Scientist: How does a nanobody grip a largely helical patch where oily side chains lie among charged and polar ones? The target is the twitching motility protein PilT.

Target sequence: MVQILAGEKGVGKTKRLIAMANEASKEAKGCVVFIDDDNSRMYDLHYSVRFVDTPKFIMESPQVFKGFVCGILSQNNDIEKVYIDGLNYIMEKINNSEFTEFICQLNDISKETETDFTMIISRKQEELPSEIHPYIIS

Starting nanobody: QVQLVESGGGLVQAGGSLRLSCAASGSISSINIFGWYRQAPGKQRDFLAVIFIDGSTVYADSVKGRFTISRDNAKNTAYLQMNSLKVEDTAVYYCAAVLLDYSVRAYWGQGTQVTVSS

Modelled complex:
Amino acid sequence: MVQILAGEKGVGKTKRLIAMANEASKEAKGCVVFIDDDNSRMYDLHYSVRFVDTPKFIMESPQVFKGFVCGILSQNNDIEKVYIDGLNYIMEKINNSEFTEFICQLNDISKETETDFTMIISRKQEELPSEIHPYIIS
Amino acid sequence: QVQLVESGGGLVQAGGSLRLSCAASGSISSINIFGWYRQAPGKQRDFLAVIFIDGSTVYADSVKGRFTISRDNAKNTAYLQMNSLKVEDTAVYYCAAVLLDYSVRAYWGQGTQVTVSS
């Protein structure tokens, strides 16, 4: 399942995403992963949440980021939930059609691997393509 | 612990070709991603290309059709074939690698100078 926390940066979505990851780690039978390009986040995460400090070059394109995520998932079948922040650089470089394709590709990965993705998108809901609105949870 | 060493840089005339190599050594598990970047004096580091462990590739638009990334998994080595070189390709070229594990860390080489003369 893919879920999106949409809205402008600075309105508390990072704190909400961290809270969701921490809650999931208490109930998960498998691994919970938190992906971000800002390693200061790891101090707010429960110790059982696996923090992935993503190198900046991974955040340069949606295709590179997708391949990175697939690499992580192929290494460990126990990953059941992935929480993603730090996508701003990708989002600044792509149009709505490319964004829709990116979300559709993540949804395909989610189904194939039985992994839940929850991610922050720093755009207002009304600025996002209608095709992805069913994934928005805020 | 992984070390990356770039080689193959040097002086070349515009229109020429160079092949860069990036050899990884040390306590190596599987390398998920090799990448090539460059930095011209006074500019930010630019993305060029990445290659994944399965051989799939992503290129920056500025180098599509001129540069080809490849890898040899048995040698833990990546290559960048650069054709039709232009003066604006003059830069220090850096290799990067990411291992296939949870403890994702980027490893960078020290760089190799490429100079394209008119």
């Amino acid at each position: 399942m893919v879920q999106i926390l949409a809205g402008e940066k600075g309105v508390g979505k990072t704190k909400r995403l961290i809270a969701m990851a921490n809650e999931a780690s208490k109930e998960a039978k498998g691994c919970v992963v938190f992906i971000d390009d800002d390693n200061s986040r790891m101090y707010d995460l429960h110790y059982s949440v696996r923090f992935v400090d993503t190198p900046k070059f991974i955040m340069e394109s949606p295709q590179v980021f997708k391949g990175f995520v697939c690499g992580i998932l192929s290494q460990n079948n126990d990953i059941e939930k992935v929480y993603i922040d730090g996508l701003n650089y990708i989002m600044e470089k792509i149009n709505n059609s490319e964004f829709t394709e990116f979300i559709c590709q993540l949804n395909d990965i989610s189904k194939e691997t039985e992994t839940d993705f929850t991610m922050i998108i720093s755009r207002k809901q009304e600025e996002l393509p209608s095709e992805i609105h069913p994934y928005i949870i805020s | 612990q992984v070390q990356l060493v770039e080689s193959g840089g040097g002086l070349v005339q515009a229109g020429g070709s160079l092949r860069l190599s990036c050899a990884a050594s040390g306590s190596i598990s599987s390398i998920n991603i090799f990448g090539w970047y460059r930095q011209a004096p006074g500019k930010q580091r630019d993305f060029l290309a990445v290659i994944f462990i399965d051989g799939s590739t992503v290129y920056a638009d500025s180098v599509k059709g001129r540069f080809t990334i490849s890898r040899d998994n048995a040698k833990n080595t990546a290559y960048l074939q650069m054709n039709s070189l232009k003066v604006e390709d003059t830069a220090v070229y850096y290799c990067a690698a990411v291992l296939l594990d949870y403890s994702v860390r980027a490893y960078w080489g020290q760089g190799t100078q490429v100079t394209v003369s008119s």

Colleague: It has to cover nonpolar surface without leaving buried polar groups unpaired. All structures and binding effects here are inferred by computation, not observed. Numbering runs sequentially along each chain.

Scientist: What do L100V+A106Y do in the binder's CDR3?

Colleague: The starting design has no reliable pose, so the old contacts are unknown. With the pair, predicted affinity is far higher, and this becomes the running best. V100 rests against target I72 and Q75, while Y106 hydrogen-bonds to target D53 and lies against P55. Either mutation or both may anchor the loop.

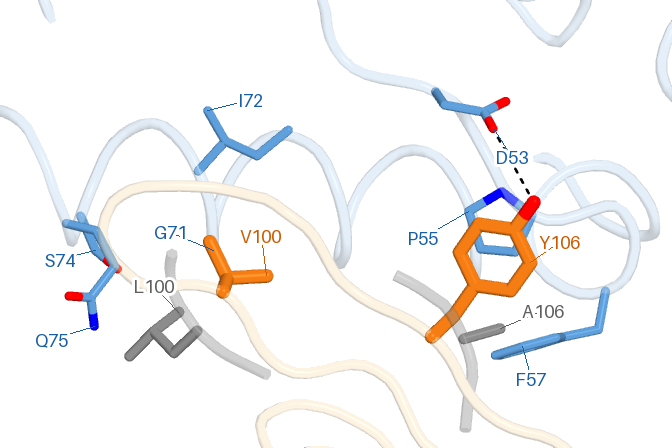
L100V+A106Y near target D53, P55, I72 and Q75, with old side chains gray, new ones orange and target residues blue. The close-ups each come from a single predicted structure, whose polar contacts are dashed; the discussion ignores those that don't recur across predictions.

Scientist: What about A96V+Y106R on that background?

Colleague: A96 in CDR3 touches target F57, and Y106 meets D53 and P55. Predicted binding is greatly reduced, with no dependable pose. Valine may crowd F57, or arginine may replace the ring poorly despite the nearby acid.

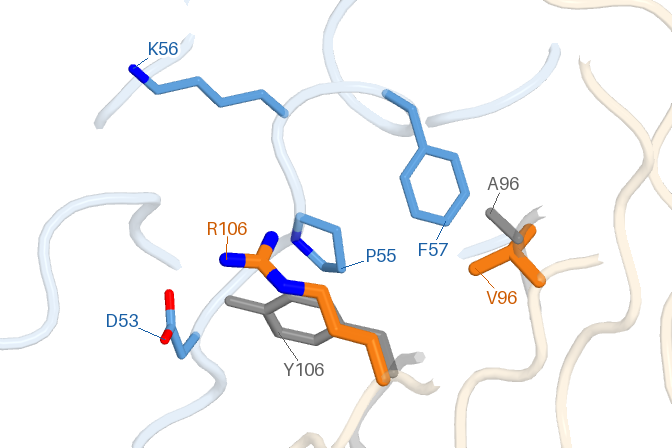
A96V+Y106R beside target D53, P55 and F57.

Scientist: And I33L+Y102Q?

Colleague: I33 in CDR1 contacts target F68, and Y102 hydrogen-bonds through its backbone to target R50. Predicted binding is essentially unchanged, so neither is kept. L33 touches target I58 instead, Q102 grazes R50, and Y106 loses its bond to D53, apparently at little net cost.

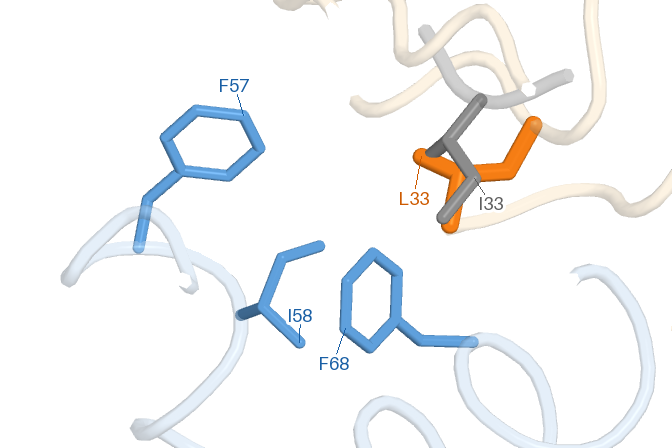
I33L with target F57, I58 and F68.

Scientist: What if Y102E alone changes that neighbor of target R50?

Colleague: Predicted affinity stays about level, and the running best stands. Glutamate could pair with arginine, but E102 only brushes R50. The bond from Y106 to target D53 disappears again.

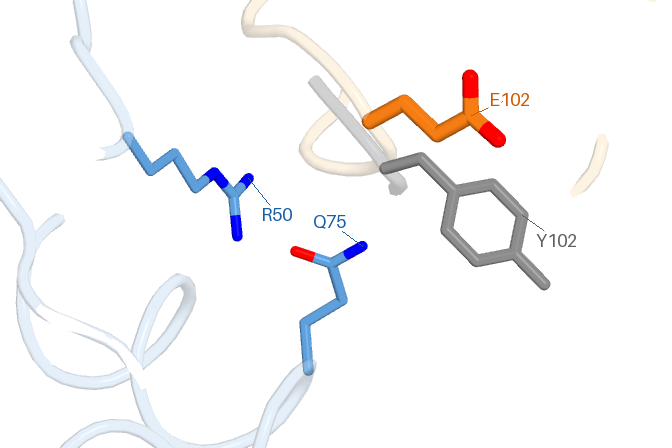
Y102E near target R50 and Q75.

Scientist: How does F52M+V58F fare in CDR2?

Colleague: F52 lies on target V64 and G67, and V58 on Q63 and V64. Predicted affinity is lower. M52 retains only G67 and F58 only V64, while Y106 shifts its hydrogen bond to the backbone of target D53. Glycine leaves a shallow spot on a helix, which the original ring may cover better, though either mutation could be responsible.

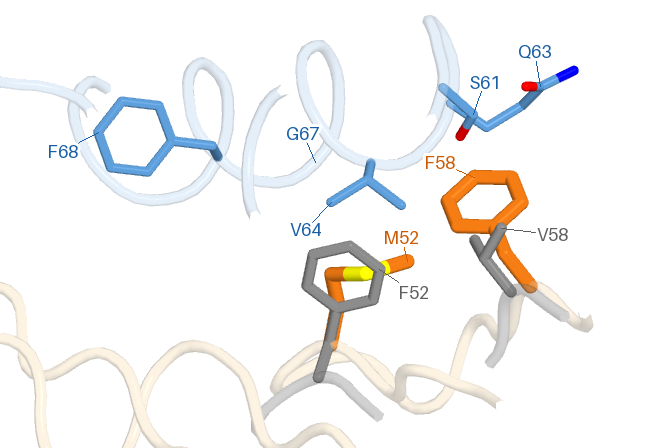
F52M+V58F against target Q63, V64 and G67.

Scientist: What happens with N32D+F52Y?

Colleague: N32 in CDR1 skims target G71, and F52 covers V64 and G67. Predicted binding is sharply reduced, and no trustworthy pose emerges. A new charge or hydroxyl may be costly to strip of water against this helix.

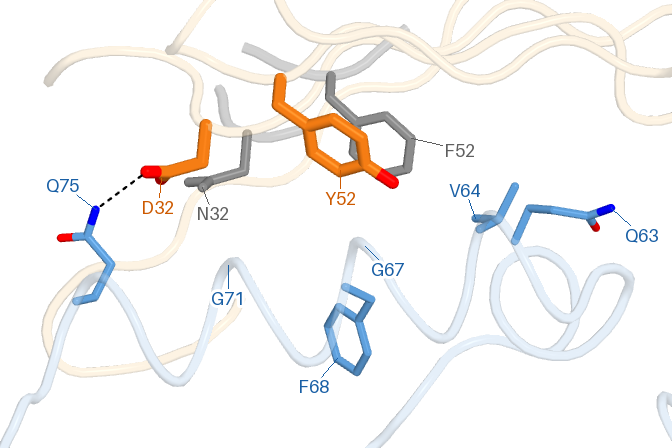
N32D+F52Y with target V64, G67, G71 and Q75.

Scientist: And V58I+Y106F?

Colleague: V58 touches target Q63 and V64, while Y106 engages D53 and P55. This design has far lower predicted affinity and cannot be placed reliably. Phenylalanine lacks the hydroxyl, but losing the D53 bond is tolerated in other designs, so crowding by isoleucine is a plausible alternative.

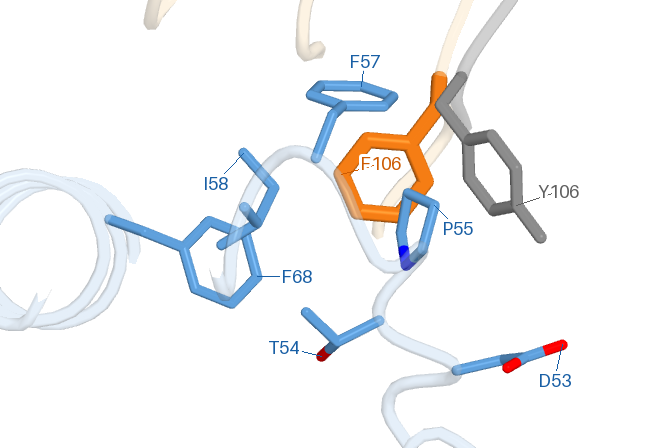
Y106F near target D53, P55 and F57.

Scientist: What comes of Y102E+Y106W?

Colleague: Y102 has its backbone bond to target R50, and Y106 its contacts with D53 and P55. Predicted binding is improved, and both mutations enter the running best. E102 hardly reaches R50, whereas W106 spreads across D53, P55 and F57. Since Y102E alone makes little difference, the gain probably comes from tryptophan's broader ring.

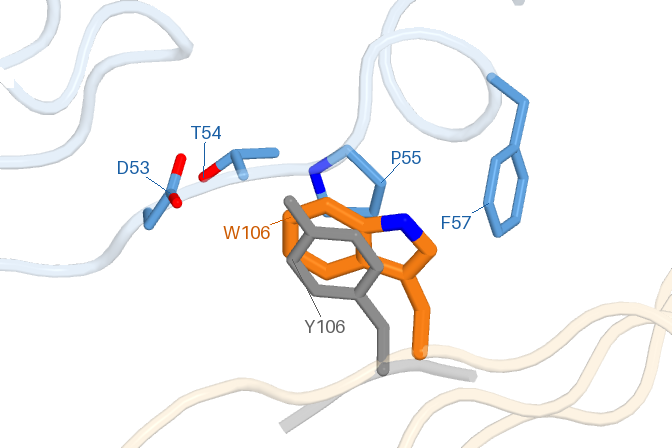
Y106W beside target D53, P55 and F57.

Scientist: From there, what does V100K+D101L do?

Colleague: V100 contacts target I72, and the backbone of D101 bonds to target R50. Predicted affinity is much lower, with no credible pose. Lysine may bring charge onto oily surface, while leucine removes an acid near R50 and could reshape the loop.

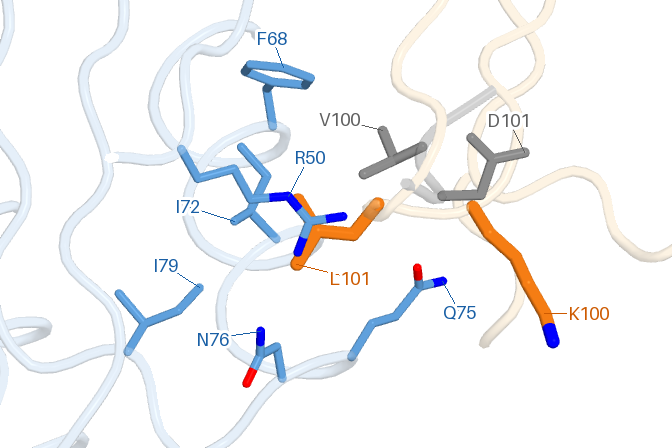
V100K+D101L with target R50, F68, I72 and Q75.

Scientist: How about V58D+V100A?

Colleague: These valines touch target Q63 and V64, and I72, respectively. Replacing both leaves predicted binding greatly reduced and the pose uncertain. Aspartate adds charge and alanine shortens the reach, so either nonpolar contact could suffer.

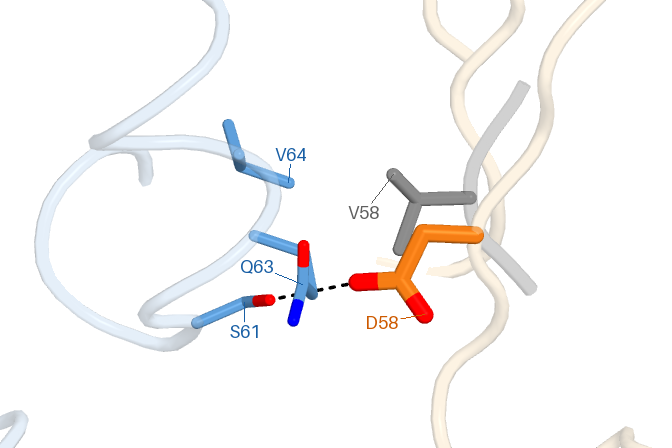
V58D near target S61, Q63 and V64.

Scientist: And F52L+V100F?

Colleague: F52 covers target V64 and G67, and V100 meets I72. Predicted binding is reduced. F100 reaches target F68, G71, I72 and Q75, and binder V98 gains contact with F68, but L52 loses V64. That loss may outweigh the gains, or the new ring may fit awkwardly; the contacts cannot settle which.

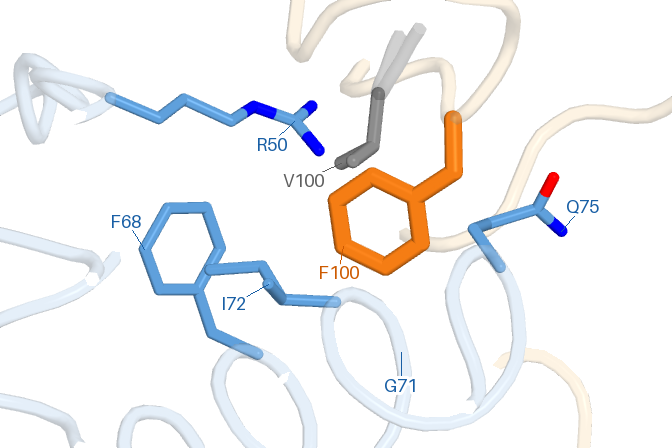
V100F against target F68, G71, I72 and Q75.

Scientist: What does V58S+V100Q give?

Colleague: Again V58 starts on target Q63 and V64, and V100 on I72. Predicted affinity is far lower, and the nanobody has no convincing placement. Polar side chains probably substitute poorly at one or both sites.

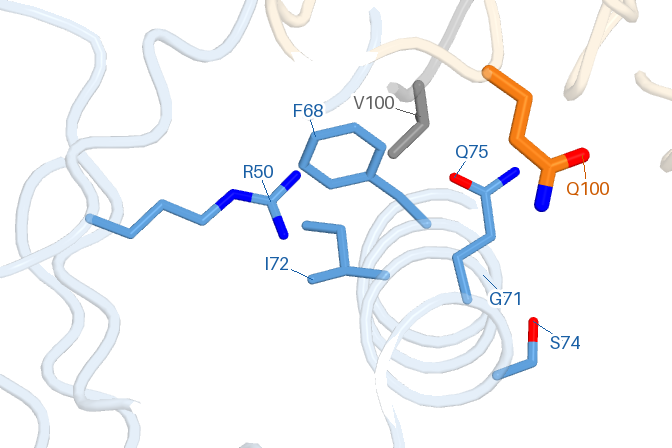
V100Q laid onto the earlier design's pose, near target F68, I72 and Q75.

Scientist: What about N32L+V104K?

Colleague: In the running best, N32 hydrogen-bonds to target Q75, and V104 in CDR3 sits against target V52 and F68. The pair gives much lower predicted affinity, without a reliable pose. Leucine's side chain cannot make that bond, and lysine may put charge on a hydrophobic patch.

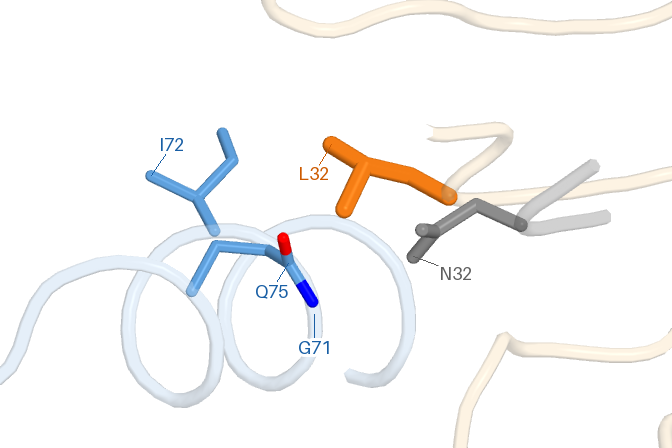
N32L beside target G71, I72 and Q75.

Scientist: And N32F+V104G, replacing the same partners of target Q75, V52 and F68?

Colleague: Predicted binding is strongly reduced. F32 lies on target F68 and G71 without the Q75 bond, G104 just grazes D53, and binder V100 loses target I72. The missing bond, the lost packing or a looser CDR3 could each contribute.

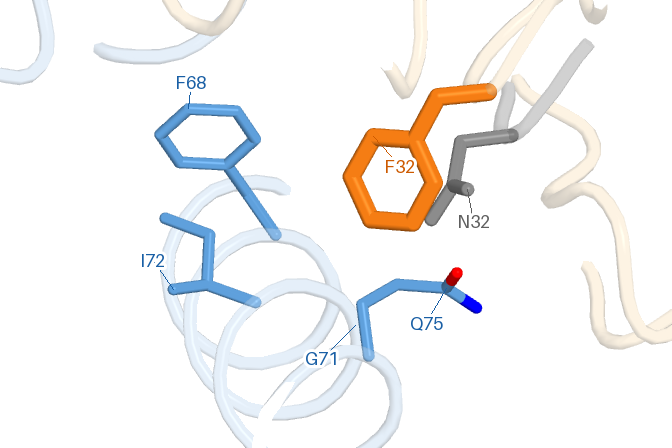
N32F with target F68, G71 and Q75.

Scientist: What does V100I do alone?

Colleague: V100 touches target I72. With isoleucine, predicted affinity is higher, and the mutation is kept. I100 retains I72 and adds F68 and G71. The extra carbon probably fills space along the helix while preserving valine's branching near the backbone.

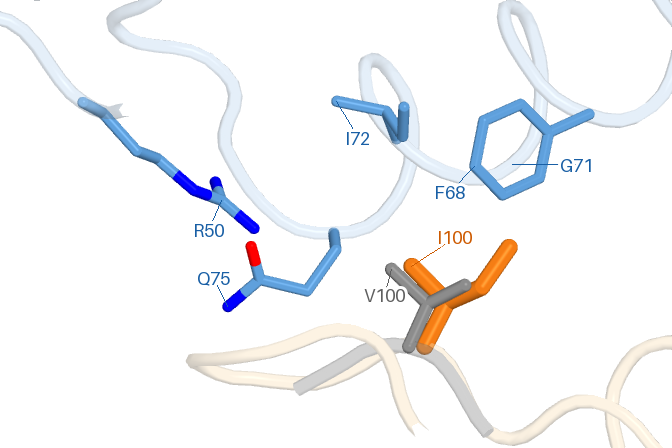
V100I against target F68, G71 and I72.

Scientist: Which design is best overall?

Colleague: The one carrying L100I+Y102E+A106W relative to the start. Its predicted affinity is far higher, and its interface is modelled with confidence.

Final nanobody: QVQLVESGGGLVQAGGSLRLSCAASGSISSINIFGWYRQAPGKQRDFLAVIFIDGSTVYADSVKGRFTISRDNAKNTAYLQMNSLKVEDTAVYYCAAVLIDESVRWYWGQGTQVTVSS

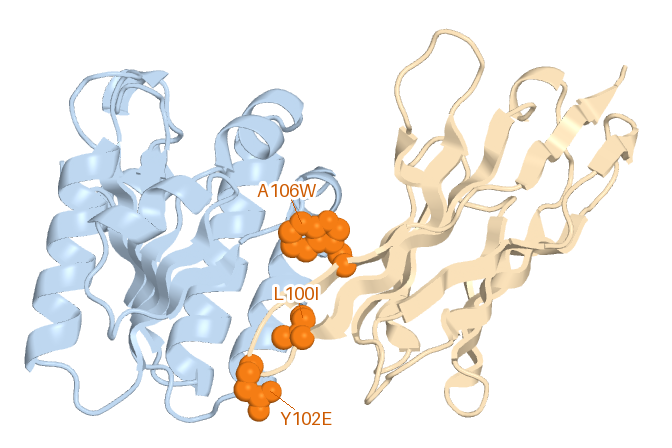
The whole final complex, with the target pale blue, the binder pale orange and side chains that differ from the start as orange spheres.

Scientist: So what does this target want from a binder?

Colleague: The predictions favor closely fitted nonpolar surface. In CDR3, that means isoleucine at 100 against target F68, G71 and I72, and tryptophan at 106 over D53, P55 and F57. Binder Y37, A96, V98 and W108 also surround F57, with Y37 bonding to its backbone. Binder F47, V50, F52 and V58 gather around target V64, while I33 and V104 meet target F68.

They also favor keeping phenylalanine at 52, valine at 58 and 104, small A96, and polar N32 and D101, though that evidence comes from paired mutations. Position 102 tolerates glutamine or glutamate. Designs with charged or polar residues at 58, 100 or 104, or arginine at 106, all have much lower predicted affinity, so those are the substitutions to avoid.